Designing a minibinder for a Bacteroidales immunity protein

The target is the Immunity protein 12 domain-containing protein from Bacteroidales.

Target sequence: MEFTLNIVYGGELNASKALSPFVRNMRKIIKDTFTSFENEAVTMFKVTLFFDGDISSYYNGTGIYQPRYYNVKKEYVVSFCIDRTQWTGNKEKDLNYFIFTITSLMIKNGDLILNKLAKYKYAFDINSYKHCVDICSKKMNDIVNEI

Starting binder sequence: DLDEKRNALDVLIDLVAIGRLRDVSPEDERDFRRLVEDYDRLIEKDPTEEELEEFVRKNEDVVDRVLAYLKENYGYE

Computed backbone of the complex, before any changes:
């Protein structure tokens, strides 16, 4: 399954610049891990990540928006929100918050994927999906611990 | 090109749903909200790829403004 992550930053770019190297590694980890995830329903999984205090604080951690499934292209599209106002300036603490939040949203998203696929009767192994998310979490934490 | 424009529509849908269209003109806000409503109706009908492409082409002027807006105001990449 192909995985794509788009990021939408708020108006203040300094936090965005600090995250950019980690986000590049995170994209690679998630993409590489989900390459081995086989399913008939989804060929492309698109995530838009909102990293913006104005957006994230408004929703108080609901965090997942507008899951859509395009059956013709077999594309699943969803948006995640991460509250940039939780950024403390401590690199390790901030990256741990970022990893925990993305991981939690990916897990919660599993039930939303099943709901979107229900009318097409596609098989989707939710346990294998969650296992891939756990692998991604461990690899991302290893990067933070190396720093 | 069409994939980039469709991705921009997906982001716009979220911004409208959140109620956080910031730094947008009254004209652009009206056009963006209408575009979202029309796209949502199209998606609910499980459209063909040709129908999706036709929607983007028919609305290309507004979609191009959406893409420019996202790049300018949200650092869209």
């Amino acid at each position: 399954m192909e995985f794509t992550l788009n990021i939408v930053y708020g108006g203040e770019l300094n936090a965005s610049k600090a995250l950019s190297p980690f986000v590049r590694n995170m994209r690679k980890i998630i993409k590489d891990t989900f390459t081995s995830f086989e399913n008939e329903a989804v060929t492309m999984f698109k995530v838009t990540l909102f990293f913006d205090g104005d957006i994230s604080s408004y929703y108080n951690g609901t965090g997942i928006y507008q899951p859509r499934y395009y059956n013709v292209k077999k594309e699943y599209v969803v948006s995640f929100c991460i509250d940039r106002t939780q950024w403390t300036g401590n690199k390790e603490k901030d990256l741990n918050y970022f990893i925990f939040t993305i991981t939690s949203l990916m897990i919660k998203n599993g039930d939303l994927i099943l709901n979107k696929l229900a009318k097409y009767k596609y098989a989707f192994d939710i346990n294998s999906y969650k296992h891939c998310v756990d692998i991604c979490s461990k690899k991302m934490n290893d990067i933070v611990n190396e720093i | 090109d069409l994939d980039e424009k469709r991705n921009a529509l997906d982001v716009l849908i979220d911004l409208v749903a959140i109620g956080r269209l910031r730094d947008v003109s009254p004209e652009d806000e009206r056009d963006f909200r209408r575009l979202v409503e029309d796209y949502d109706r199209l998606i609910e009908k499980d459209p063909t790829e040709e129908e999706l492409e036709e929607f983007v082409r028919k609305n290309e002027d507004v979609v191009d403004r959406v893409l420019a807006y996202l790049k300018e105001n949200y650092g869209y990449e």

All structures and binding effects described here are computed, not measured.

1. The first trial applies R6H/D46L/E77L to the starting binder, our first incumbent (the best design so far). R6 lies in helix 1, D46 in a loop and E77 at the C-terminus. Their contacts are unknown because the binder cannot be placed reliably on the target. The swaps are predicted to reduce affinity. Placement remains uncertain, so no contact explains the loss, and they are dropped.

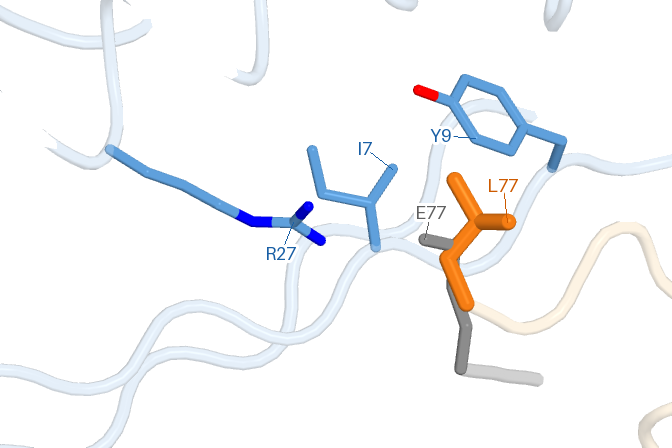
E77L beside target I7, Y9 and R27, with the old side chain gray, the new one orange and target residues blue. Dashes in these pictures mark polar contacts in a single prediction; the text follows the consensus of the predictions, so the two can differ.

2. Y74Q replaces a tyrosine in the binder's C-terminal tail, its contacts likewise unknown. The variant is predicted to perform far better than the incumbent, and replaces it. The binder now has a well-defined placement, with the Q74 backbone hydrogen-bonded to the backbone of target Y9 and G10. Since these are main-chain bonds, removing the bulky ring may help by letting the tail settle against the target.

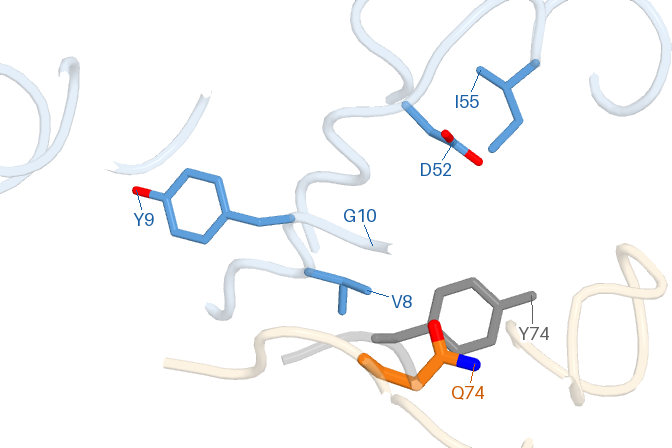
Y74Q with target V8, Y9 and G10.

3. N7S shortens a helix 1 residue that rests against target N6 and hydrogen-bonds to target K46. For predicted binding, the swap is about neutral, and it is not kept. Serine gives up the packing but still bonds to the lysine, suggesting that a small polar side chain suffices.

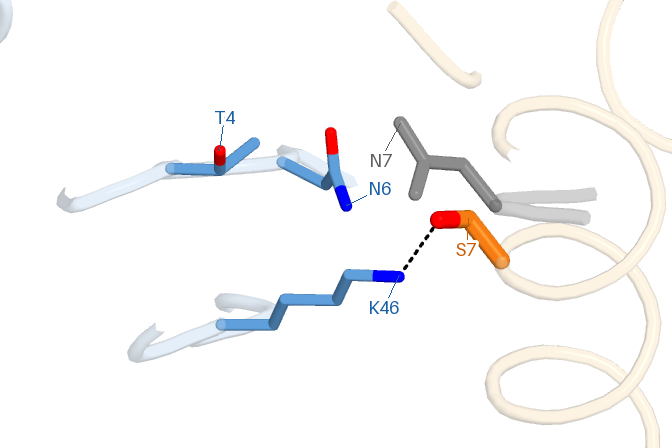
N7S near target T4, N6 and K46.

4. E77K reverses the side-chain charge of the binder's last residue, which pairs backbones with target I7 and lies against target Y9. Were the binder to take it on, the expected result would be a loss of binding, so E77 stays. Lysine retains these contacts. Its positive charge may be unwelcome near target R27.

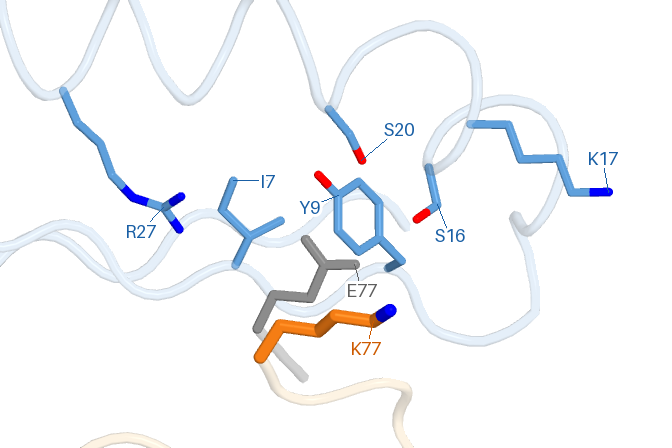
E77K among target I7, Y9, K17 and R27.

5. L15T alters a helix 1 leucine that leans on target F50. Compared with the incumbent, it is predicted to roughly preserve affinity, and is not adopted. Threonine only grazes the ring, and binder R22 loses its salt bridge to target D52. Neither interaction appears essential.

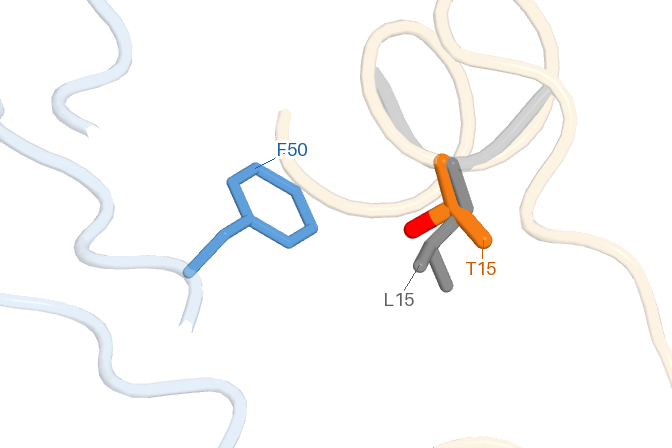
L15T beside target F50.

6. I13Y puts an aromatic ring in helix 1, where isoleucine packs against target R68. The variant performs better than the incumbent in the predictions and is carried forward. Tyrosine meets the same arginine, and its ring plausibly suits that flat, positively charged group. Other contacts shift too: binder D46 gains a hydrogen bond to the backbone of target N71, while binder D10 loses its bond to target Y70.

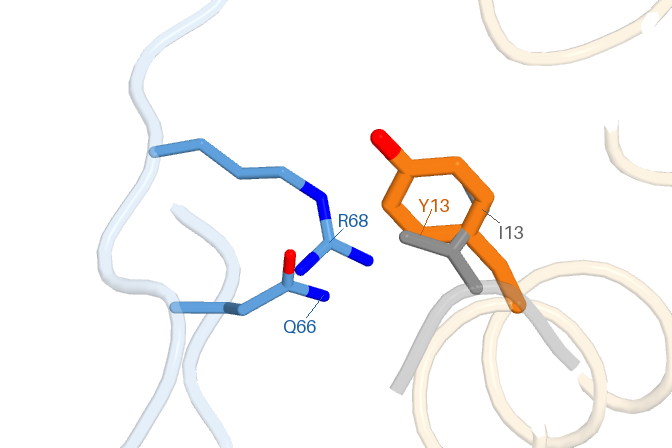
I13Y with target Q66 and R68.

7. D40V changes a helix 2 aspartate that has no lasting contact with the target. For modelled binding, the swap is detrimental, and D40 remains. Valine does not engage the target either, and the contacts gained elsewhere offer no clear explanation.

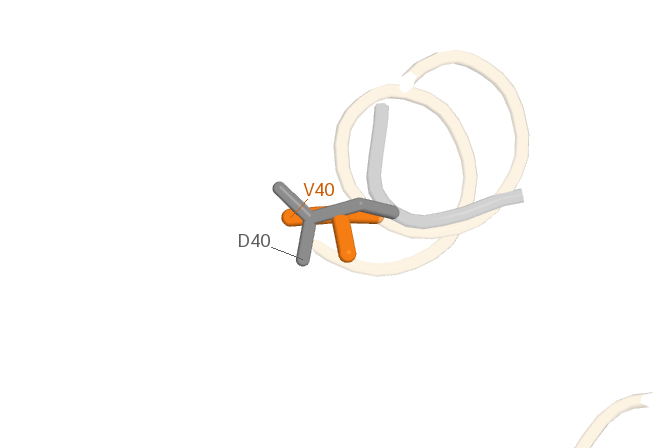
D40V, with no target residue near enough to show.

8. N7D/D10E/D46L changes three polar binder residues. N7 hydrogen-bonds to target K46, D10 in helix 1 forms salt bridges with target K46 and R68, and D46 bonds to the backbone of target N71 and V72. Adopting the set would bring a large predicted loss of binding, so the incumbent stands. Binder D7 now pairs with target K46, binder E10 bridges only to target R68, and the leucine disengages. Rearranged salt bridges or lost loop hydrogen bonds could be responsible, but the trial cannot separate them.

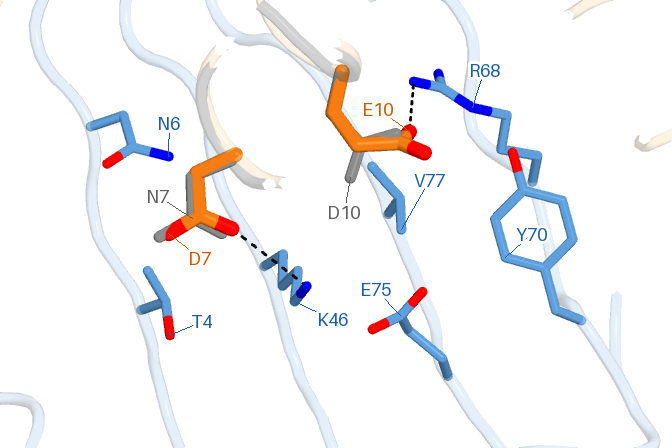
D10E and N7D near target N6, K46, R68 and E75.

9. V11H/I43Y/Q74S spans the binder: V11 in helix 1 touches target N6, I43 in helix 2 touches target Y70, and Q74 pairs backbones with target Y9 and G10. Compared with the incumbent, the combination is predicted to reduce affinity sharply, and is discarded. The binder no longer has a dependable placement, leaving no contacts to interpret and no single swap to blame.

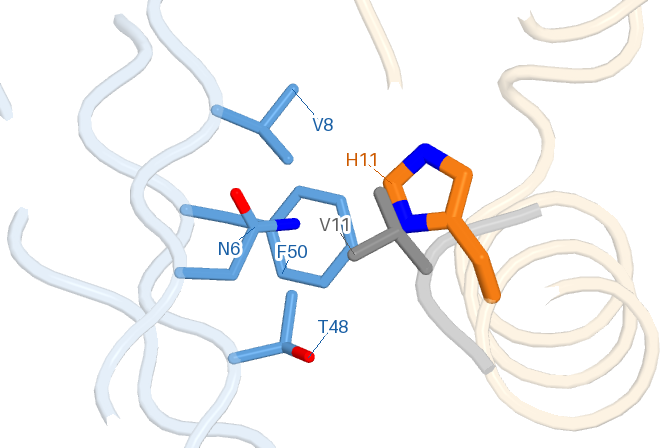
V11H among target N6, V8, T48 and F50.

10. V11I/I18M/N73K changes two helix 1 residues and one in helix 3. Binder V11 touches target N6, binder I18 lies against target Y58 and Y65, and binder N73 skims target G10 and G11. The variant is computed to outperform the incumbent and takes its place. Isoleucine extends the packing to target V8 and F50, methionine adds target F50 and C81, and lysine makes no persistent contact. The salt bridge to target D52 passes from binder R20 to R22. Fuller coverage of a hydrophobic patch is a likely reason, although no swap is tested alone.

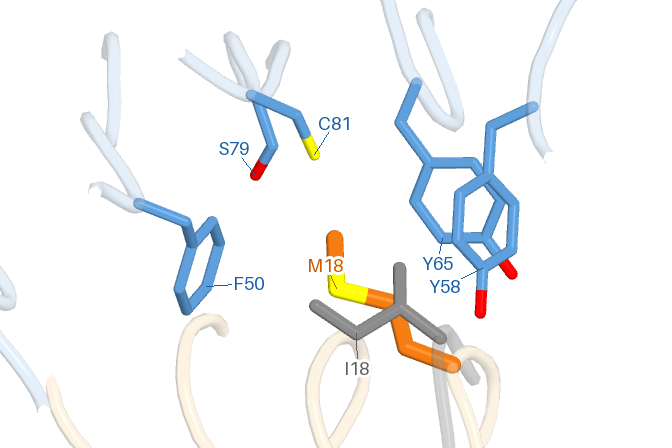
I18M with target F50, Y58, Y65 and C81.

11. D14F replaces a helix 1 aspartate that touches target F50, hydrogen-bonds to target Q66 and S79, and forms a salt bridge with target R68. For predicted binding, it is strongly detrimental, and D14 stays. Phenylalanine packs widely, including against target T48, F50 and V77, but the polar bonds vanish, and binder D10 also loses its bridge to target R68. Extra packing apparently cannot make up for leaving polar target groups without partners.

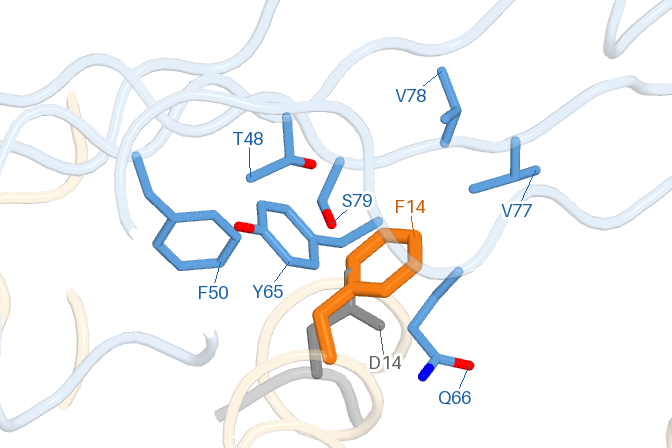
D14F among target T48, F50, Q66, V77 and S79.

12. R22V/T48I/Q74Y alters three binder loop residues. R22 forms a salt bridge with target D52, T48 touches target V72, and Q74 pairs backbones with target G10. Were the binder to take these on, the expected result would be much weaker binding, so none is kept. Valine loses the bridge, while isoleucine still touches target V72. Tyrosine meets target V8 and bonds to the backbone of target Y9 in place of binder G75. A shifted tail may contribute, though this trial alone cannot tell.

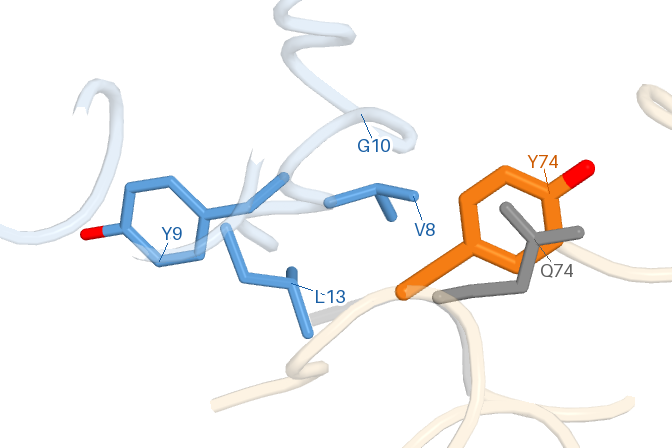
Q74Y with target V8, Y9, G10 and L13.

13. P47W/T48L/E49Q remodels the binder's entry into helix 3. Proline brushes target V72 and K73, threonine rests on that valine, and glutamate on that lysine. Relative to the incumbent, the set is predicted to lower affinity, and is dropped. Tryptophan packs against target Y70 and K73, leucine scarcely reaches target V72, and glutamine hydrogen-bonds to target K73, which binder L52 no longer touches. The swaps may together disturb the loop's shape.

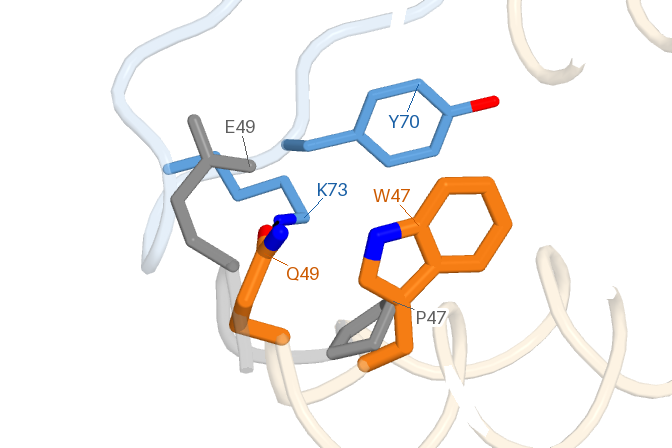
P47W and E49Q beside target Y70 and K73.

14. E77Q removes the charge from the binder's last side chain. The glutamate now hydrogen-bonds to target Y9 and S20, packs against that tyrosine, and uses its backbone to bond to target I7 and R27. The variant is predicted to perform on par with the incumbent, which stays. Glutamine retains the backbone bonds and packing but loses the other hydrogen bonds, so those and the negative charge seem dispensable.

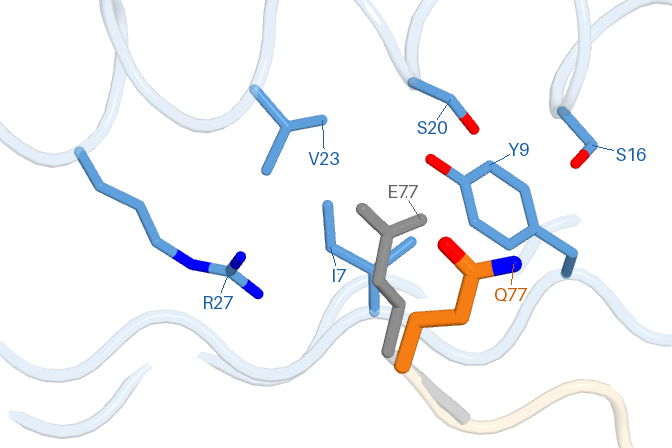
E77Q near target I7, Y9, S20 and R27.

15. Q74Y alone restores the starting tyrosine where the binder's glutamine pairs backbones with target G10. For computed binding, it is strongly detrimental, and is rejected. The ring packs against target V8 and G10, and the backbone bond moves to target Y9. Binder G75 loses its bond to target Y9, as does binder Y76 to target N6, and binder D10 loses its bridge to target K46. Tyrosine probably pushes the tail out of register, consistent with trials 2 and 12.

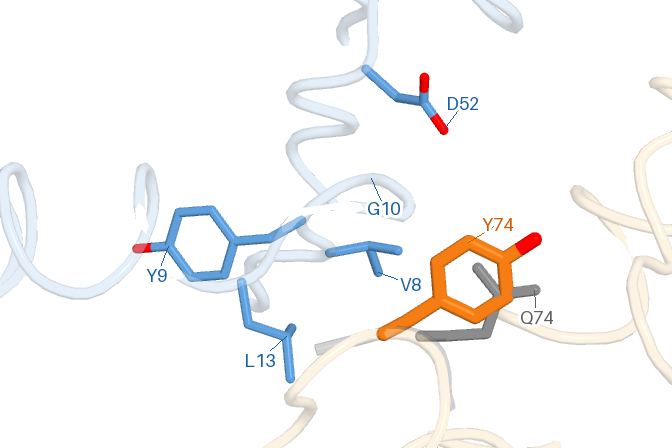
Q74Y beside target V8, Y9, G10 and D52.

16. R20A trims a binder loop arginine that hydrogen-bonds to the backbone of target D52. Taking it on would mean a predicted loss of binding, so R20 remains. Alanine makes only glancing contact with target I55 and Y58. Reaching this target loop probably takes a long hydrogen-bond donor.

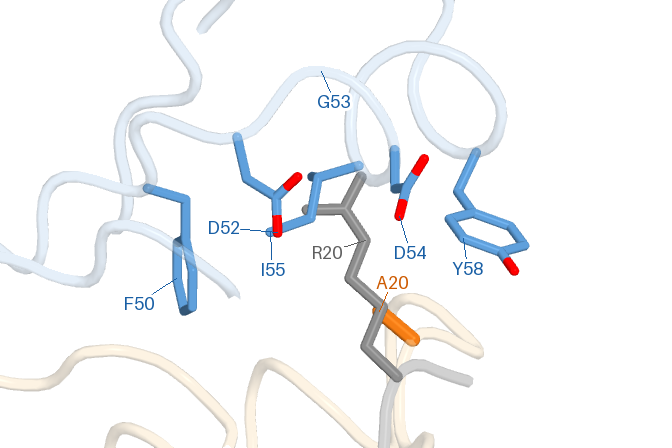
R20A with target D52, I55 and Y58.

17. N7S/I43L/Q74M revisits three binder sites: the asparagine contacts target N6 and K46, the isoleucine target Y70, and the glutamine target G10. Compared with the incumbent, the set is predicted to reduce affinity, and is not kept. Serine bonds to target N6, leucine stays on target Y70, and methionine touches target V8 while pairing backbones with target Y9 and G10. N7S was neutral in an earlier design, which casts suspicion on the other swaps, but the contacts reveal no clear cause.

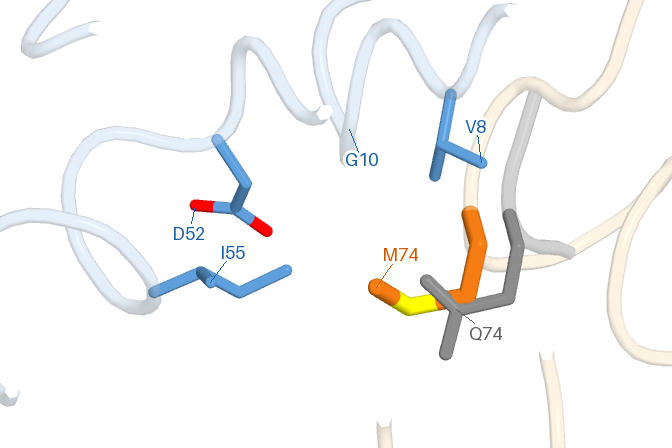
Q74M near target V8, G10, D52 and I55.

18. A17G/D46F/E77G affects helix 1, a loop and the tail. Binder A17 packs against and bonds to target Y65, binder D46 bonds to the backbone of target N71 and V72, and binder E77 engages target I7, Y9, S20 and R27. The variant is predicted to perform far worse than the incumbent and is discarded. Both glycines make only faint contact, and phenylalanine trades the loop's hydrogen bonds for packing against target K119. Lost bonds and glycine's flexibility may both contribute.

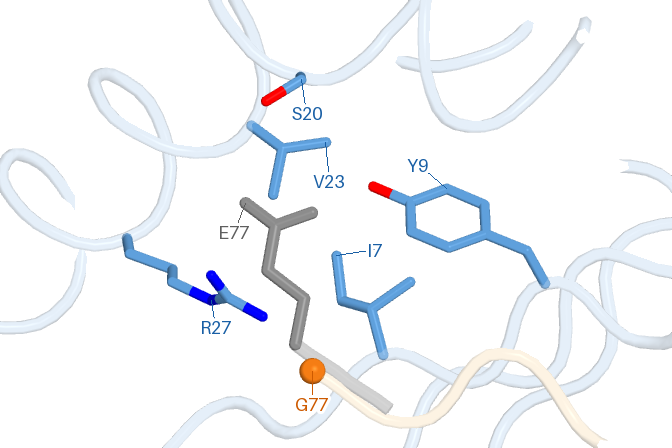
E77G among target I7, Y9, S20 and R27.

19. R22Y replaces the binder loop arginine that forms a salt bridge with target D52. For predicted binding, it is about neutral, and the incumbent stays. Tyrosine hardly reaches the aspartate, while binder R20 gains a hydrogen bond to target Y58. As in trial 5, the bridge seems expendable.

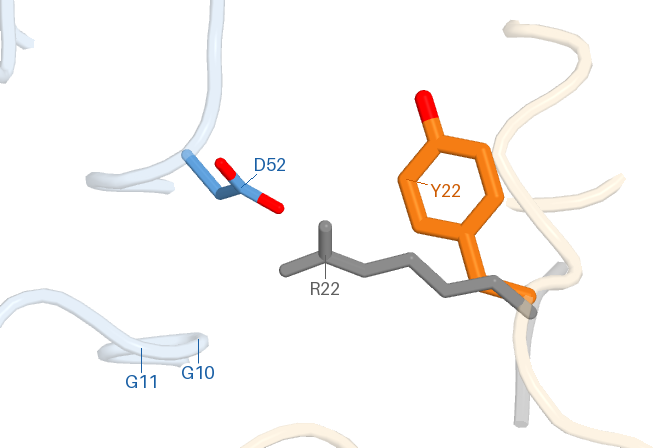
R22Y with target G10, G11 and D52.

The best design overall comes from trial 10 and carries V11I/I13Y/I18M/N73K/Y74Q. It is predicted to bind far better than the start, with a confidently modelled interface.

Final binder sequence: DLDEKRNALDILYDLVAMGRLRDVSPEDERDFRRLVEDYDRLIEKDPTEEELEEFVRKNEDVVDRVLAYLKEKQGYE

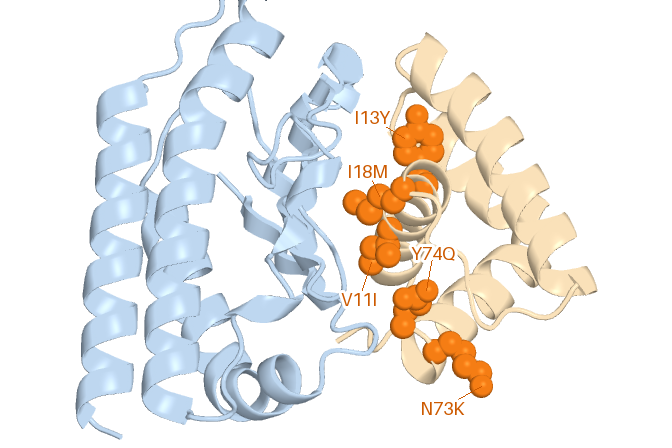
The final complex, with the target pale blue, the binder pale orange and side chains that differ from the start as orange spheres.

The predictions favor a helix 1 that combines hydrophobic packing with well-placed polar groups. Binder I11 and M18, introduced together, cover the patch around target V8, F50, Y58 and Y65. Target R68 is met by an aromatic ring at binder position 13 and aspartates at 10 and 14, with the clearest evidence for Y13 and D14. Binder position 7 tolerates serine, and 15 tolerates threonine.

They also favor a binder tail, residues 74 to 77, whose backbone pairs with target I7, Y9 and G10. Glutamine is the best residue tried at binder position 74, and either glutamate or glutamine serves at 77. In the binder's other loops, arginine matters more at 20 than at 22, and a hydrogen-bonding aspartate looks useful at 46, although it is only ever changed alongside other residues.

On the binder, the predictions argue against tyrosine at 74, phenylalanine at 14, lysine at 77, alanine at 20 and valine at 40. Added hydrophobic bulk appears to pay only when it leaves the polar network and the tail's backbone pairing in place.